# Editing a nanobody against a Gracilibacillus glutaredoxin

The starting design was a 114-residue nanobody that sat against the C-terminal helix of a glutaredoxin from Gracilibacillus. Every structure and binding outcome here comes from computation rather than experiment.

Target sequence: MKSDVTIYTTTMCPVCQMVRQFLTNINVDYNEVNVDFRPIEMMKLIGKTKRLTVPQTNIHGKWVFGFNPEGILQALEQVMEFEEGR

Starting nanobody: QVQLVESGGGLVQAEGSLRLSCLVSGDSSGAIMMGWYRQAPGKQREFVARIFRTGRIRYADSVRGRFTISKDNSKKTLYLQMGSLQPEDTAVYYCRLRSSSSYWGQGTQVTVSS

Structure prediction before any mutation:
Amino acid sequence: MKSDVTIYTTTMCPVCQMVRQFLTNINVDYNEVNVDFRPIEMMKLIGKTKRLTVPQTNIHGKWVFGFNPEGILQALEQVMEFEEGR
Amino acid sequence: QVQLVESGGGLVQAEGSLRLSCLVSGDSSGAIMMGWYRQAPGKQREFVARIFRTGRIRYADSVRGRFTISKDNSKKTLYLQMGSLQPEDTAVYYCRLRSSSSYWGQGTQVTVSS
Repeated sequence: MKSDVTIYTTTMCPVCQMVRQFLTNINVDYNEVNVDFRPIEMMKLIGKTKRLTVPQTNIHGKWVFGFNPEGILQALEQVMEFEEGR
Repeated sequence: QVQLVESGGGLVQAEGSLRLSCLVSGDSSGAIMMGWYRQAPGKQREFVARIFRTGRIRYADSVRGRFTISKDNSKKTLYLQMGSLQPEDTAVYYCRLRSSSSYWGQGTQVTVSS
């Protein structure tokens, strides 16, 4: 499993680009799900998070909303700490 | 690619001090965690100390209060200041960097004589 980081985006989304750039700058691989014209994918996302806006970033089951670099780092840290043992 | 090179090991008398260094070369921009591990003869490799990108630090109980982990980003170097050394601290000490991948140094020997 190479990447458990997924960003949910739309095509014209400047904040999504800020998240992409941040993930690239810290050398984190990610999958992208563009929800434009994909109502089933958008409905699944809203059902999980109760949020209507993008970006939404899932990091190993932890959700980060909007552009939030510290939240992304904390989620990654928590995953790594769990994998290393408490 | 990331390469890690430890230095600063050696022979020291009990109650002495030693500072280990780990020089990071290559692209470390994705590092979320760095740390020190050790392996004594006949034992499994064990955690010693780690520092996260957020600045949070963890120590093994056996070294808390005696060892201090730190980093100098300008020198791309991770440090382990070891004080009040005991013969039980004798081991090969390894530097680790964790990003999407895990990188290890080749180790530096620390030997504490009584």

Numbering is sequential along each chain, with no antibody scheme. The target helix offered acidic side chains (Glu77, Glu81, Glu83, Glu84) beside a hydrophobic strip (Leu73, Leu76, Met80). The binder met the acids with Arg50, Arg56 and Arg58 from CDR2 and Arg96 and Arg98 from CDR3, plus hydrogen bonds from Tyr37 and Thr54. Its Ile32, Phe52 and Arg53 lay along the helix, and Arg53 also reached the nearby target residue Ile26.

Each step was made on the working design, meaning the best one up to that point.

## Step 1: R56H and R58N

With R56H and R58N in this binder, predicted binding went down. In CDR2, Arg56 had formed salt bridges with target Glu77 and Glu81, and Arg58 with Glu81. The variant had no reliable pose. Histidine and asparagine are shorter and largely uncharged, so lost charge pairing is a plausible cause, though this step could not apportion the blame. The starting design stayed.

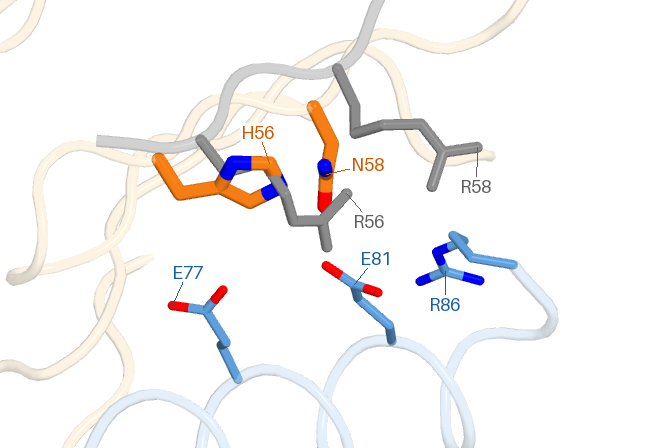
R56H and R58N near target Glu77, Glu81 and Arg86, with old side chains in gray, new ones in orange and target residues in blue. These views use one predicted model apiece and draw its polar contacts as dashes; the text counts only contacts that most of the models share.

## Step 2: F52Y

F52Y rendered the nanobody a more potent binder in the model. This CDR2 ring still lay against target Glu77 and Glu81, and its new hydroxyl hydrogen-bonded to Glu81. Binder Arg50 also gained a salt bridge to Glu81, while Arg56 lost its bridge to Glu77. Adding a donor beside an acid without giving up ring packing may explain the gain. The edit was kept.

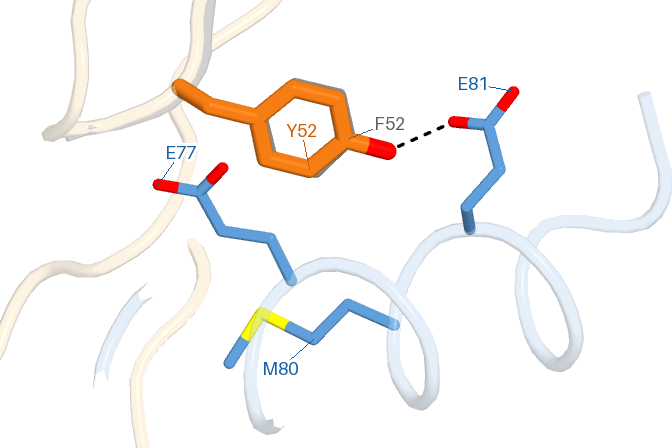
F52Y beside target Glu77, Met80 and Glu81.

## Step 3: R53Y and R98K

Relative to the working design, R53Y with R98K greatly weakened the predicted association. Binder Arg53 had rested on target Ile26 and Leu73, while Arg98 lay across Met80 and paired with Glu83 and Glu84. The variant could not be placed with confidence and was dropped. Lysine keeps the charge but lacks arginine's broad, branched tip, which may have mattered, although the tyrosine could also have contributed.

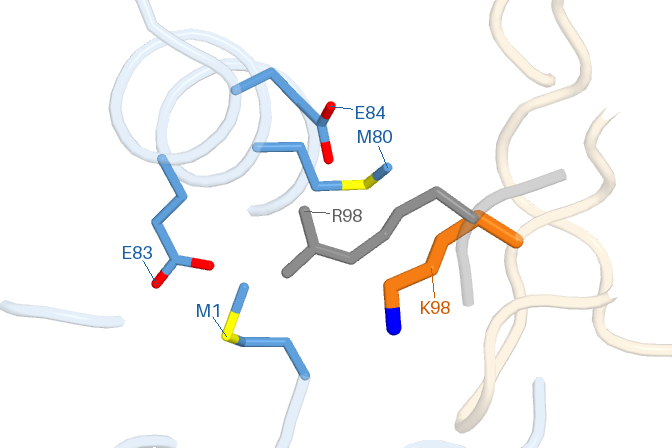
R98K among target Met1, Met80, Glu83 and Glu84.

## Step 4: R50E and T54Y

The variant with R50E and T54Y showed a large loss in computed affinity. Binder Arg50 had paired with target Glu81 and touched Glu84, and Thr54 had nestled against Leu73 while hydrogen-bonding to Glu77. No trustworthy pose emerged. An acid facing acids and a bulky ring in a small residue's place are both plausible liabilities. Neither edit was kept.

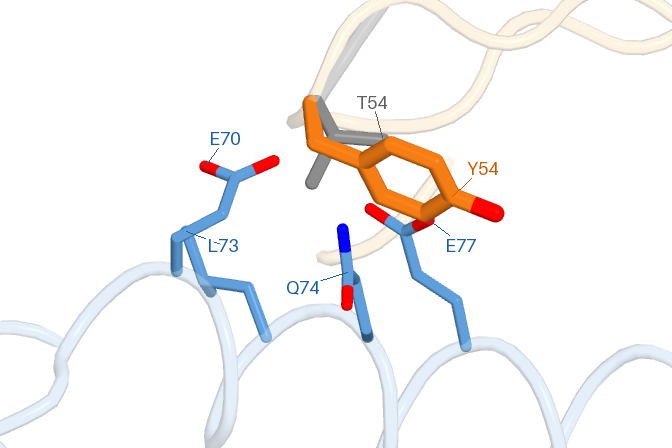
T54Y, overlaid on the earlier design's pose, with target Glu70, Leu73, Gln74 and Glu77.

## Step 5: R58W and R96N

Put simply, R58W and R96N were predicted to make the binder stick far less tightly. They removed the arginines that had paired with target Glu81 and Glu84, respectively, and neutral side chains cannot replace such salt bridges. The model found no convincing placement, so the role of each edit remained open. The working design was unchanged.

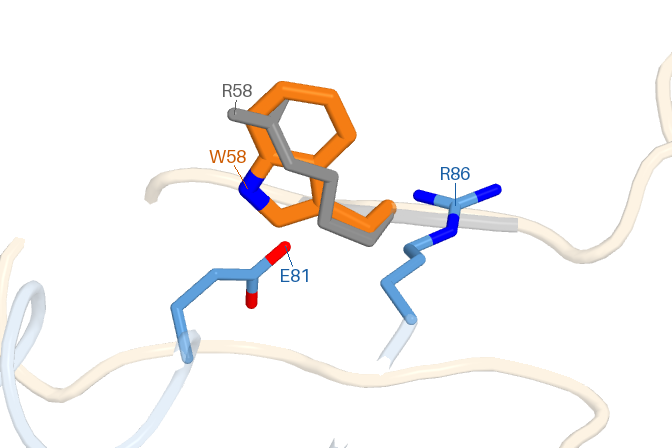
R58W, overlaid on the earlier design's pose, near target Glu81 and Arg86.

## Step 6: S28G and R58N

In silico, S28G with R58N raised affinity. Binder position 28, in CDR1, had no lasting target contact before or after. Asn58 only grazed target Glu81, where arginine had made a salt bridge, and binder Arg50 and Tyr52 lost their polar links to that glutamate too.

In exchange, the backbone of binder Asp27 hydrogen-bonded to target Asn27, and binder Ile32 reached target Ile26 and Val28. Glycine's flexibility may have let CDR1 settle closer, but neither edit was tested alone. Both were carried forward.

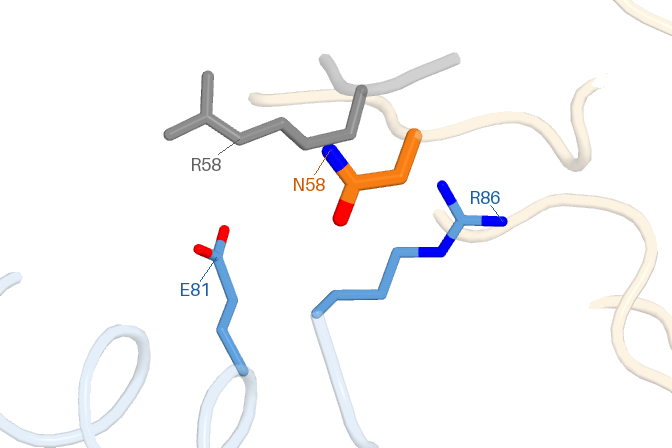
R58N beside target Glu81 and Arg86.

## Step 7: G30N and A31F

When G30N and A31F were made, predicted binding went up. Both small CDR1 residues had only skimmed the target around Asn27. Now Asn30 hydrogen-bonded to target Asn25 and, through its backbone, to Asn27, while Phe31 leaned on Asn27.

A backbone bond to target Asn27 passed from binder Asp27 to Gly28. Binder Met33 reached Met80, and Ile32 let go of Ile26. Together the larger side chains seem to have filled out a loose edge of the interface. Both joined the working design.

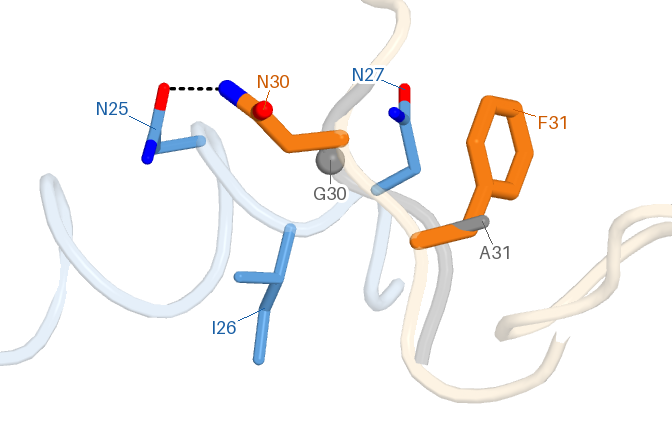
G30N and A31F against target Asn25, Ile26 and Asn27.

## Step 8: S99H

S99H left the nanobody much less potent at binding, as modelled. In CDR3, Ser99 had hydrogen-bonded to the backbone of target Ile26 and touched Asn27. Histidine made its own bonds to Asn27, but binder Gly28 and Asn30 lost their hydrogen bonds to the target, with Asn30 now resting on Ile26. The larger ring probably crowded CDR1 out of position, so a new bond can cost more than it brings. Serine stayed.

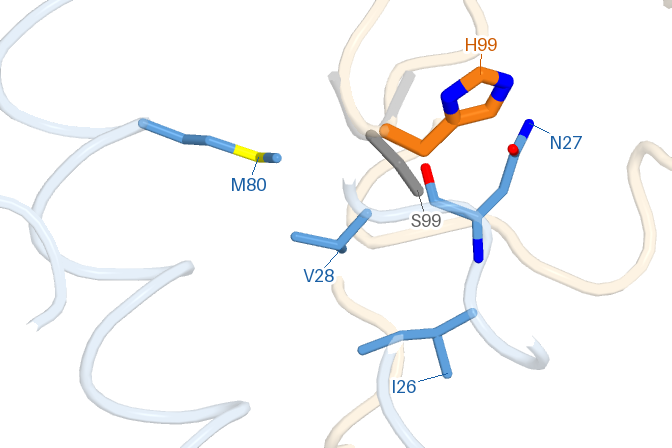
S99H with target Ile26, Asn27, Val28 and Met80.

## Step 9: F31W

Compared with the working design, F31W weakened the modelled association. Tryptophan lay on target Asn27 as phenylalanine had. Binder Ile32 regained contact with target Ile26, but Gly28 lost its backbone bond to Asn27. The bigger ring found no new partner and may have nudged CDR1 aside. Phe31 was retained.

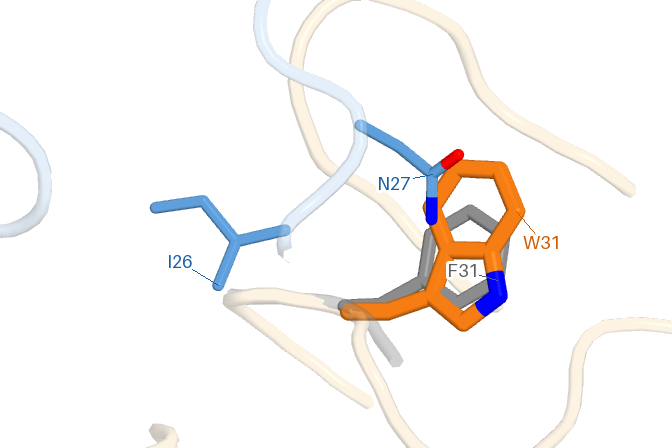
F31W next to target Ile26 and Asn27.

## Step 10: N30I and I32L

The variant carrying N30I and I32L came out with a loss in predicted affinity. Binder Ile30 kept the backbone bond to target Asn27 and touched Ile26, but its nonpolar side chain could not hydrogen-bond to Asn25. Binder Leu32 still covered Val28, Leu76 and Met80, trading Glu77 for Ile26. The binder also lost Gly28's bond to Asn27 and Arg53's contact with Ile26. The new hydrophobic contacts apparently did not repay these losses, and the pair was dropped.

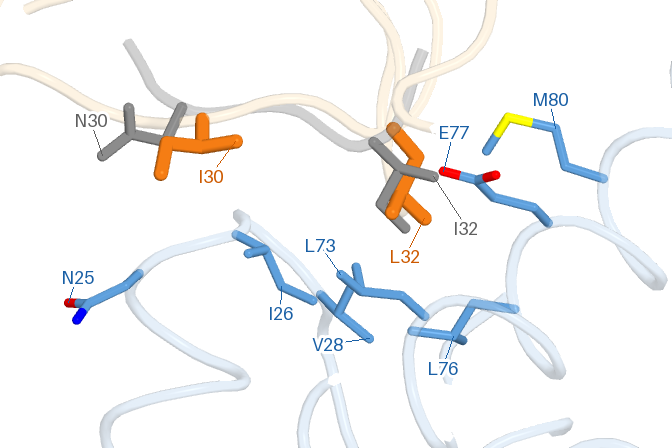
I32L and N30I with target Asn25, Ile26, Val28, Leu76, Glu77 and Met80.

## Step 11: Y52M and R98H

In short, Y52M with R98H made the binder hold on far less tightly in the prediction. Binder Tyr52 had covered target Glu77 and Met80, and Arg98 had tied into Glu83 and Glu84. Methionine lacks the flat ring, and histidine lacks arginine's reach and dependable charge. Either could have mattered, and the pose was too uncertain to inspect. Both were discarded.

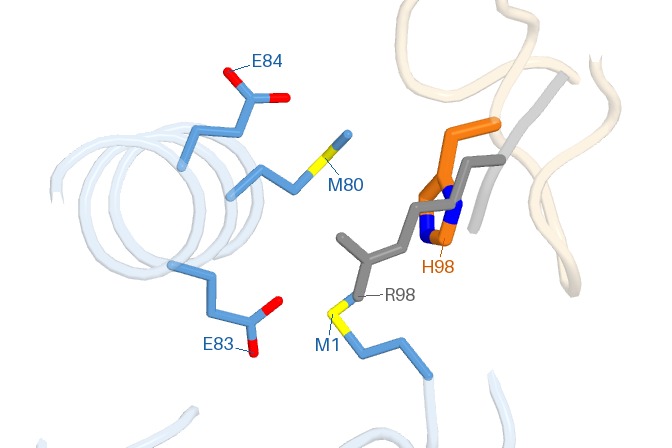
R98H near target Met1, Met80, Glu83 and Glu84.

## Step 12: F31I and I32T

By computation, F31I and I32T were expected to lower affinity sharply. Binder Phe31 had rested on target Asn27, and Ile32 on Val28, Leu76, Glu77 and Met80. No dependable pose was found. Threonine would put a smaller, polar group on a mostly greasy patch, a likely cost, though the loss of the neighboring ring cannot be separated from it. Neither edit went forward.

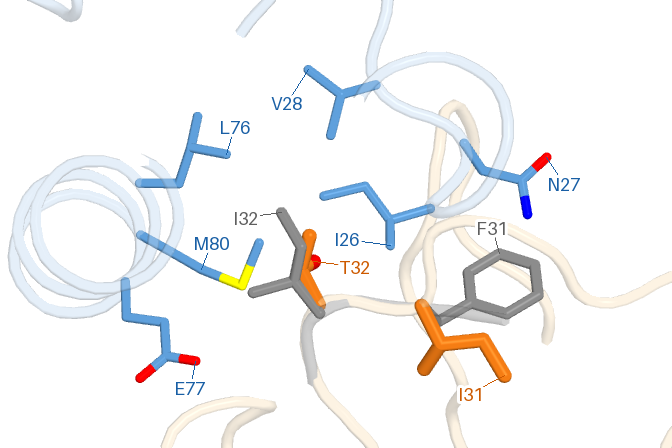
I32T and F31I, overlaid on the earlier design's pose, with target Ile26, Asn27, Val28, Leu76, Glu77 and Met80.

## Step 13: Y52F and N58R

With Y52F and N58R, predicted binding stayed about where it was. Both edits restored starting residues in CDR2. Phe52 kept the contacts with target Glu77 and Met80 and added Glu81, while Arg58 recovered its salt bridge to Glu81. Either the hydroxyl and that bridge mattered little in this setting, or their effects cancelled. The working design kept Tyr52 and Asn58.

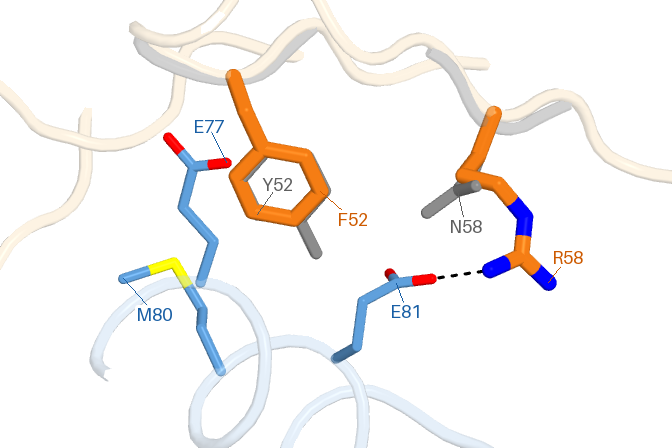
Y52F and N58R beside target Glu77, Met80 and Glu81.

## Step 14: R98M

R98M made the nanobody a less potent binder in the model. Its Arg98 had combined contact on target Met80 with salt bridges to Glu83 and Glu84. The variant adopted a different pose, with Met98 against target Phe22, Ile26 and Leu73. Methionine is long but uncharged, so this lone edit suggests that arginine's charged tip helped fix the binder's position on the helix. Arg98 stayed.

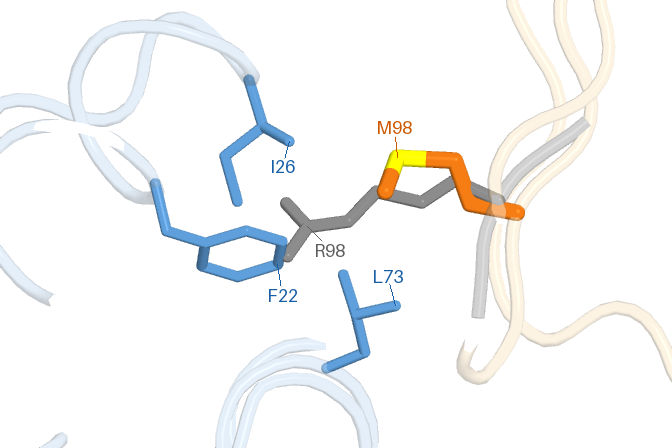
R98M with target Phe22, Ile26 and Leu73, the old binder overlaid on the new pose.

## Step 15: R50L and Y52E

Against the working design, R50L with Y52E greatly weakened the computed association. Binder Arg50 had paired with target Glu84, and Tyr52 had lain over Glu77 and Met80. The variant did not settle into a credible pose. Removing a positive charge and adding a negative one probably suited the acidic helix poorly, and the ring packing was given up too. The pair was rejected.

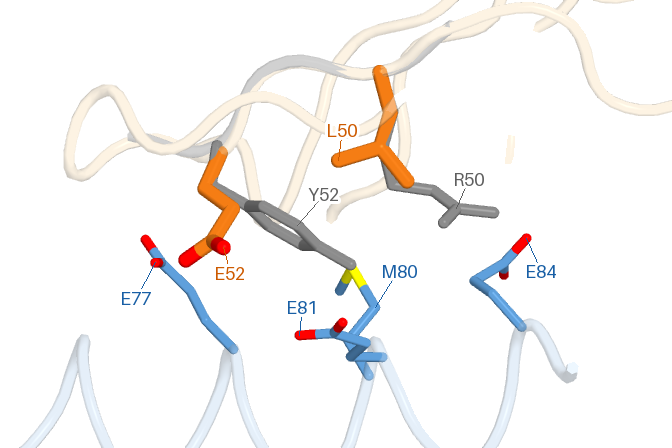
Y52E and R50L, overlaid on the earlier design's pose, with target Glu77, Met80, Glu81 and Glu84.

## Step 16: R53L

Simply put, R53L was predicted to leave the binder sticking about as before. Leucine touched target Ile26 and Leu73 just as arginine had, suggesting that this CDR2 arginine served mainly through its hydrocarbon stem. Its backbone bond to target Glu77 disappeared, as did binder Ile32's contact there and Gly28's bond to Asn27. Binder Asn30 switched to a backbone-to-backbone bond with Asn25. These shifts had little net effect, and Arg53 remained.

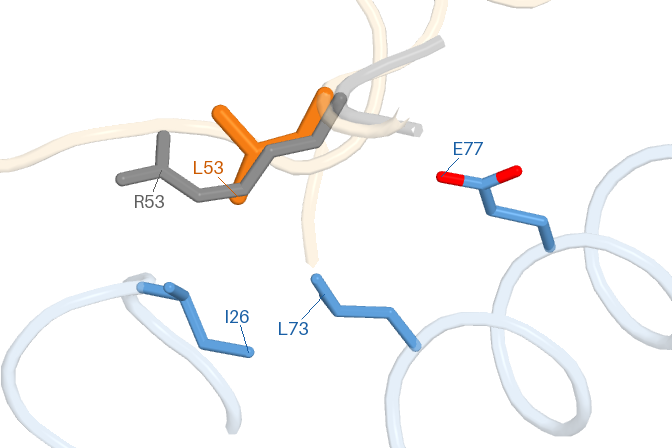
R53L against target Ile26, Leu73 and Glu77.

## Step 17: G28A and I32L

In silico, G28A with I32L lowered affinity. Binder Ala28 lost glycine's backbone bond to target Asn27, and Leu32 kept Val28, Leu76 and Met80 but no longer reached Glu77. Hydrogen bonds from binder Asn30 to Asn25 and from the Arg53 backbone to Glu77 also went. A stiffer backbone or a differently branched side chain may have altered how CDR1 sat. Neither edit was kept.

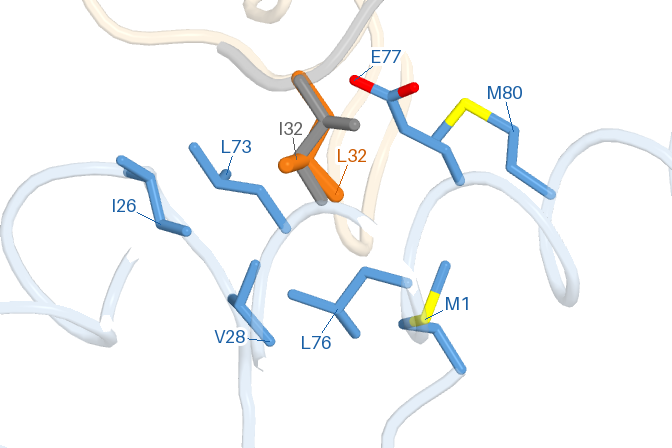
I32L among target Ile26, Val28, Leu73, Leu76, Glu77 and Met80.

## Step 18: N30V and R98N

For the variant with N30V and R98N, the prediction was a large loss in affinity. Binder Val30 touched target Ile26 in place of the hydrogen bonds to Asn25 and Asn27. Binder Asn98 still met Met80 but offered no charge to Glu83 or Glu84. The binder's Tyr52, Arg53 and Ser100 also lost contact with Met80, Ile26 and Met1, respectively. Losing polar anchors in both CDR1 and CDR3 probably explains the drop, and the variant was set aside.

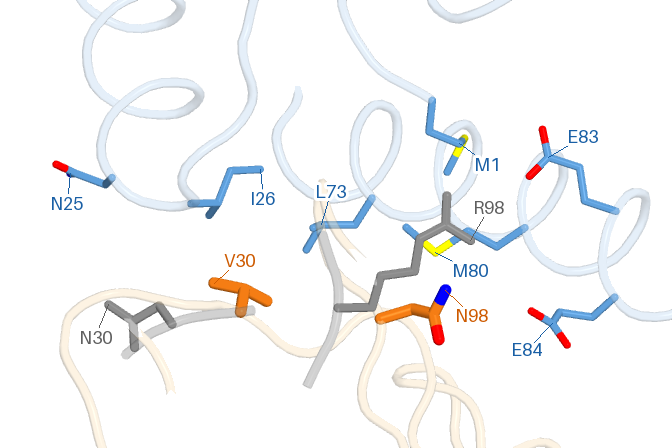
R98N and N30V with target Asn25, Ile26, Met80, Glu83 and Glu84.

## Step 19: R96P

When R96P was made, predicted binding fell steeply. In CDR3, Arg96 had formed a salt bridge with target Glu84, whereas proline made no lasting contact. Binder Phe31 came off Asn27 and Ser100 off Met1, although Asn30 gained a bond to the backbone of target Asn25. Proline both removes the charge and restricts the backbone, so it may have distorted the loop as well. The edit was not kept.

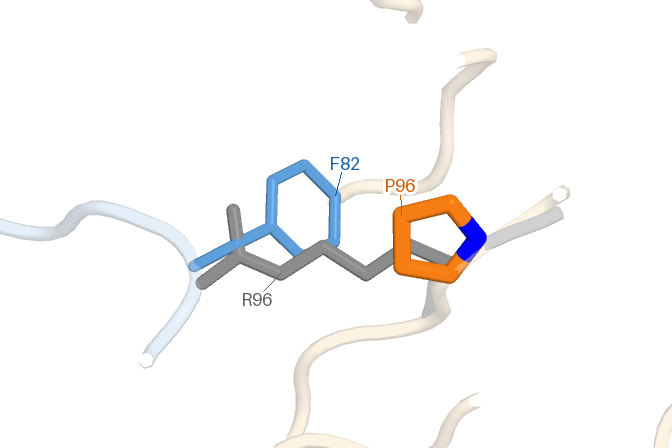
R96P with target Phe82, the old binder overlaid on the new pose.

## The final design

The best design came from step 7 and carried S28G, G30N, A31F, F52Y and R58N. It was predicted to bind far better than the start, and its interface was modelled with confidence.

Final sequence: QVQLVESGGGLVQAEGSLRLSCLVSGDGSNFIMMGWYRQAPGKQREFVARIYRTGRINYADSVRGRFTISKDNSKKTLYLQMGSLQPEDTAVYYCRLRSSSSYWGQGTQVTVSS

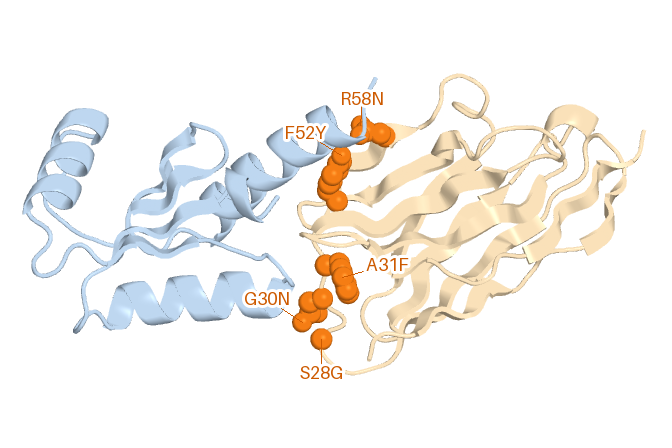
The final complex, with the target in pale blue, the binder in pale orange and side chains that differ from the start as orange spheres.

## What this target wants from a binder

The predictions favor positive charge facing target Glu83 and Glu84. Single edits support arginine at binder positions 96 and 98, while the case for Arg50, and for Arg56 opposite Glu81, rests on paired edits. Not every arginine was needed: position 58 accepted asparagine, and position 53 did about as well with leucine.

Along the target's hydrophobic strip, they favor isoleucine at binder position 32, an aromatic ring at 52 and a small hydrogen-bonding residue such as threonine at 54, though the contrary variants all carried another edit. Around target Asn25 to Asn27, they favor a close, partly polar fit from binder Gly28, Asn30, Phe31 and a small Ser99.

They argue against acids at binder positions 50 and 52, nonpolar replacements for Asn30, extra bulk beyond Phe31 or Ser99, and giving up Arg96 or Arg98.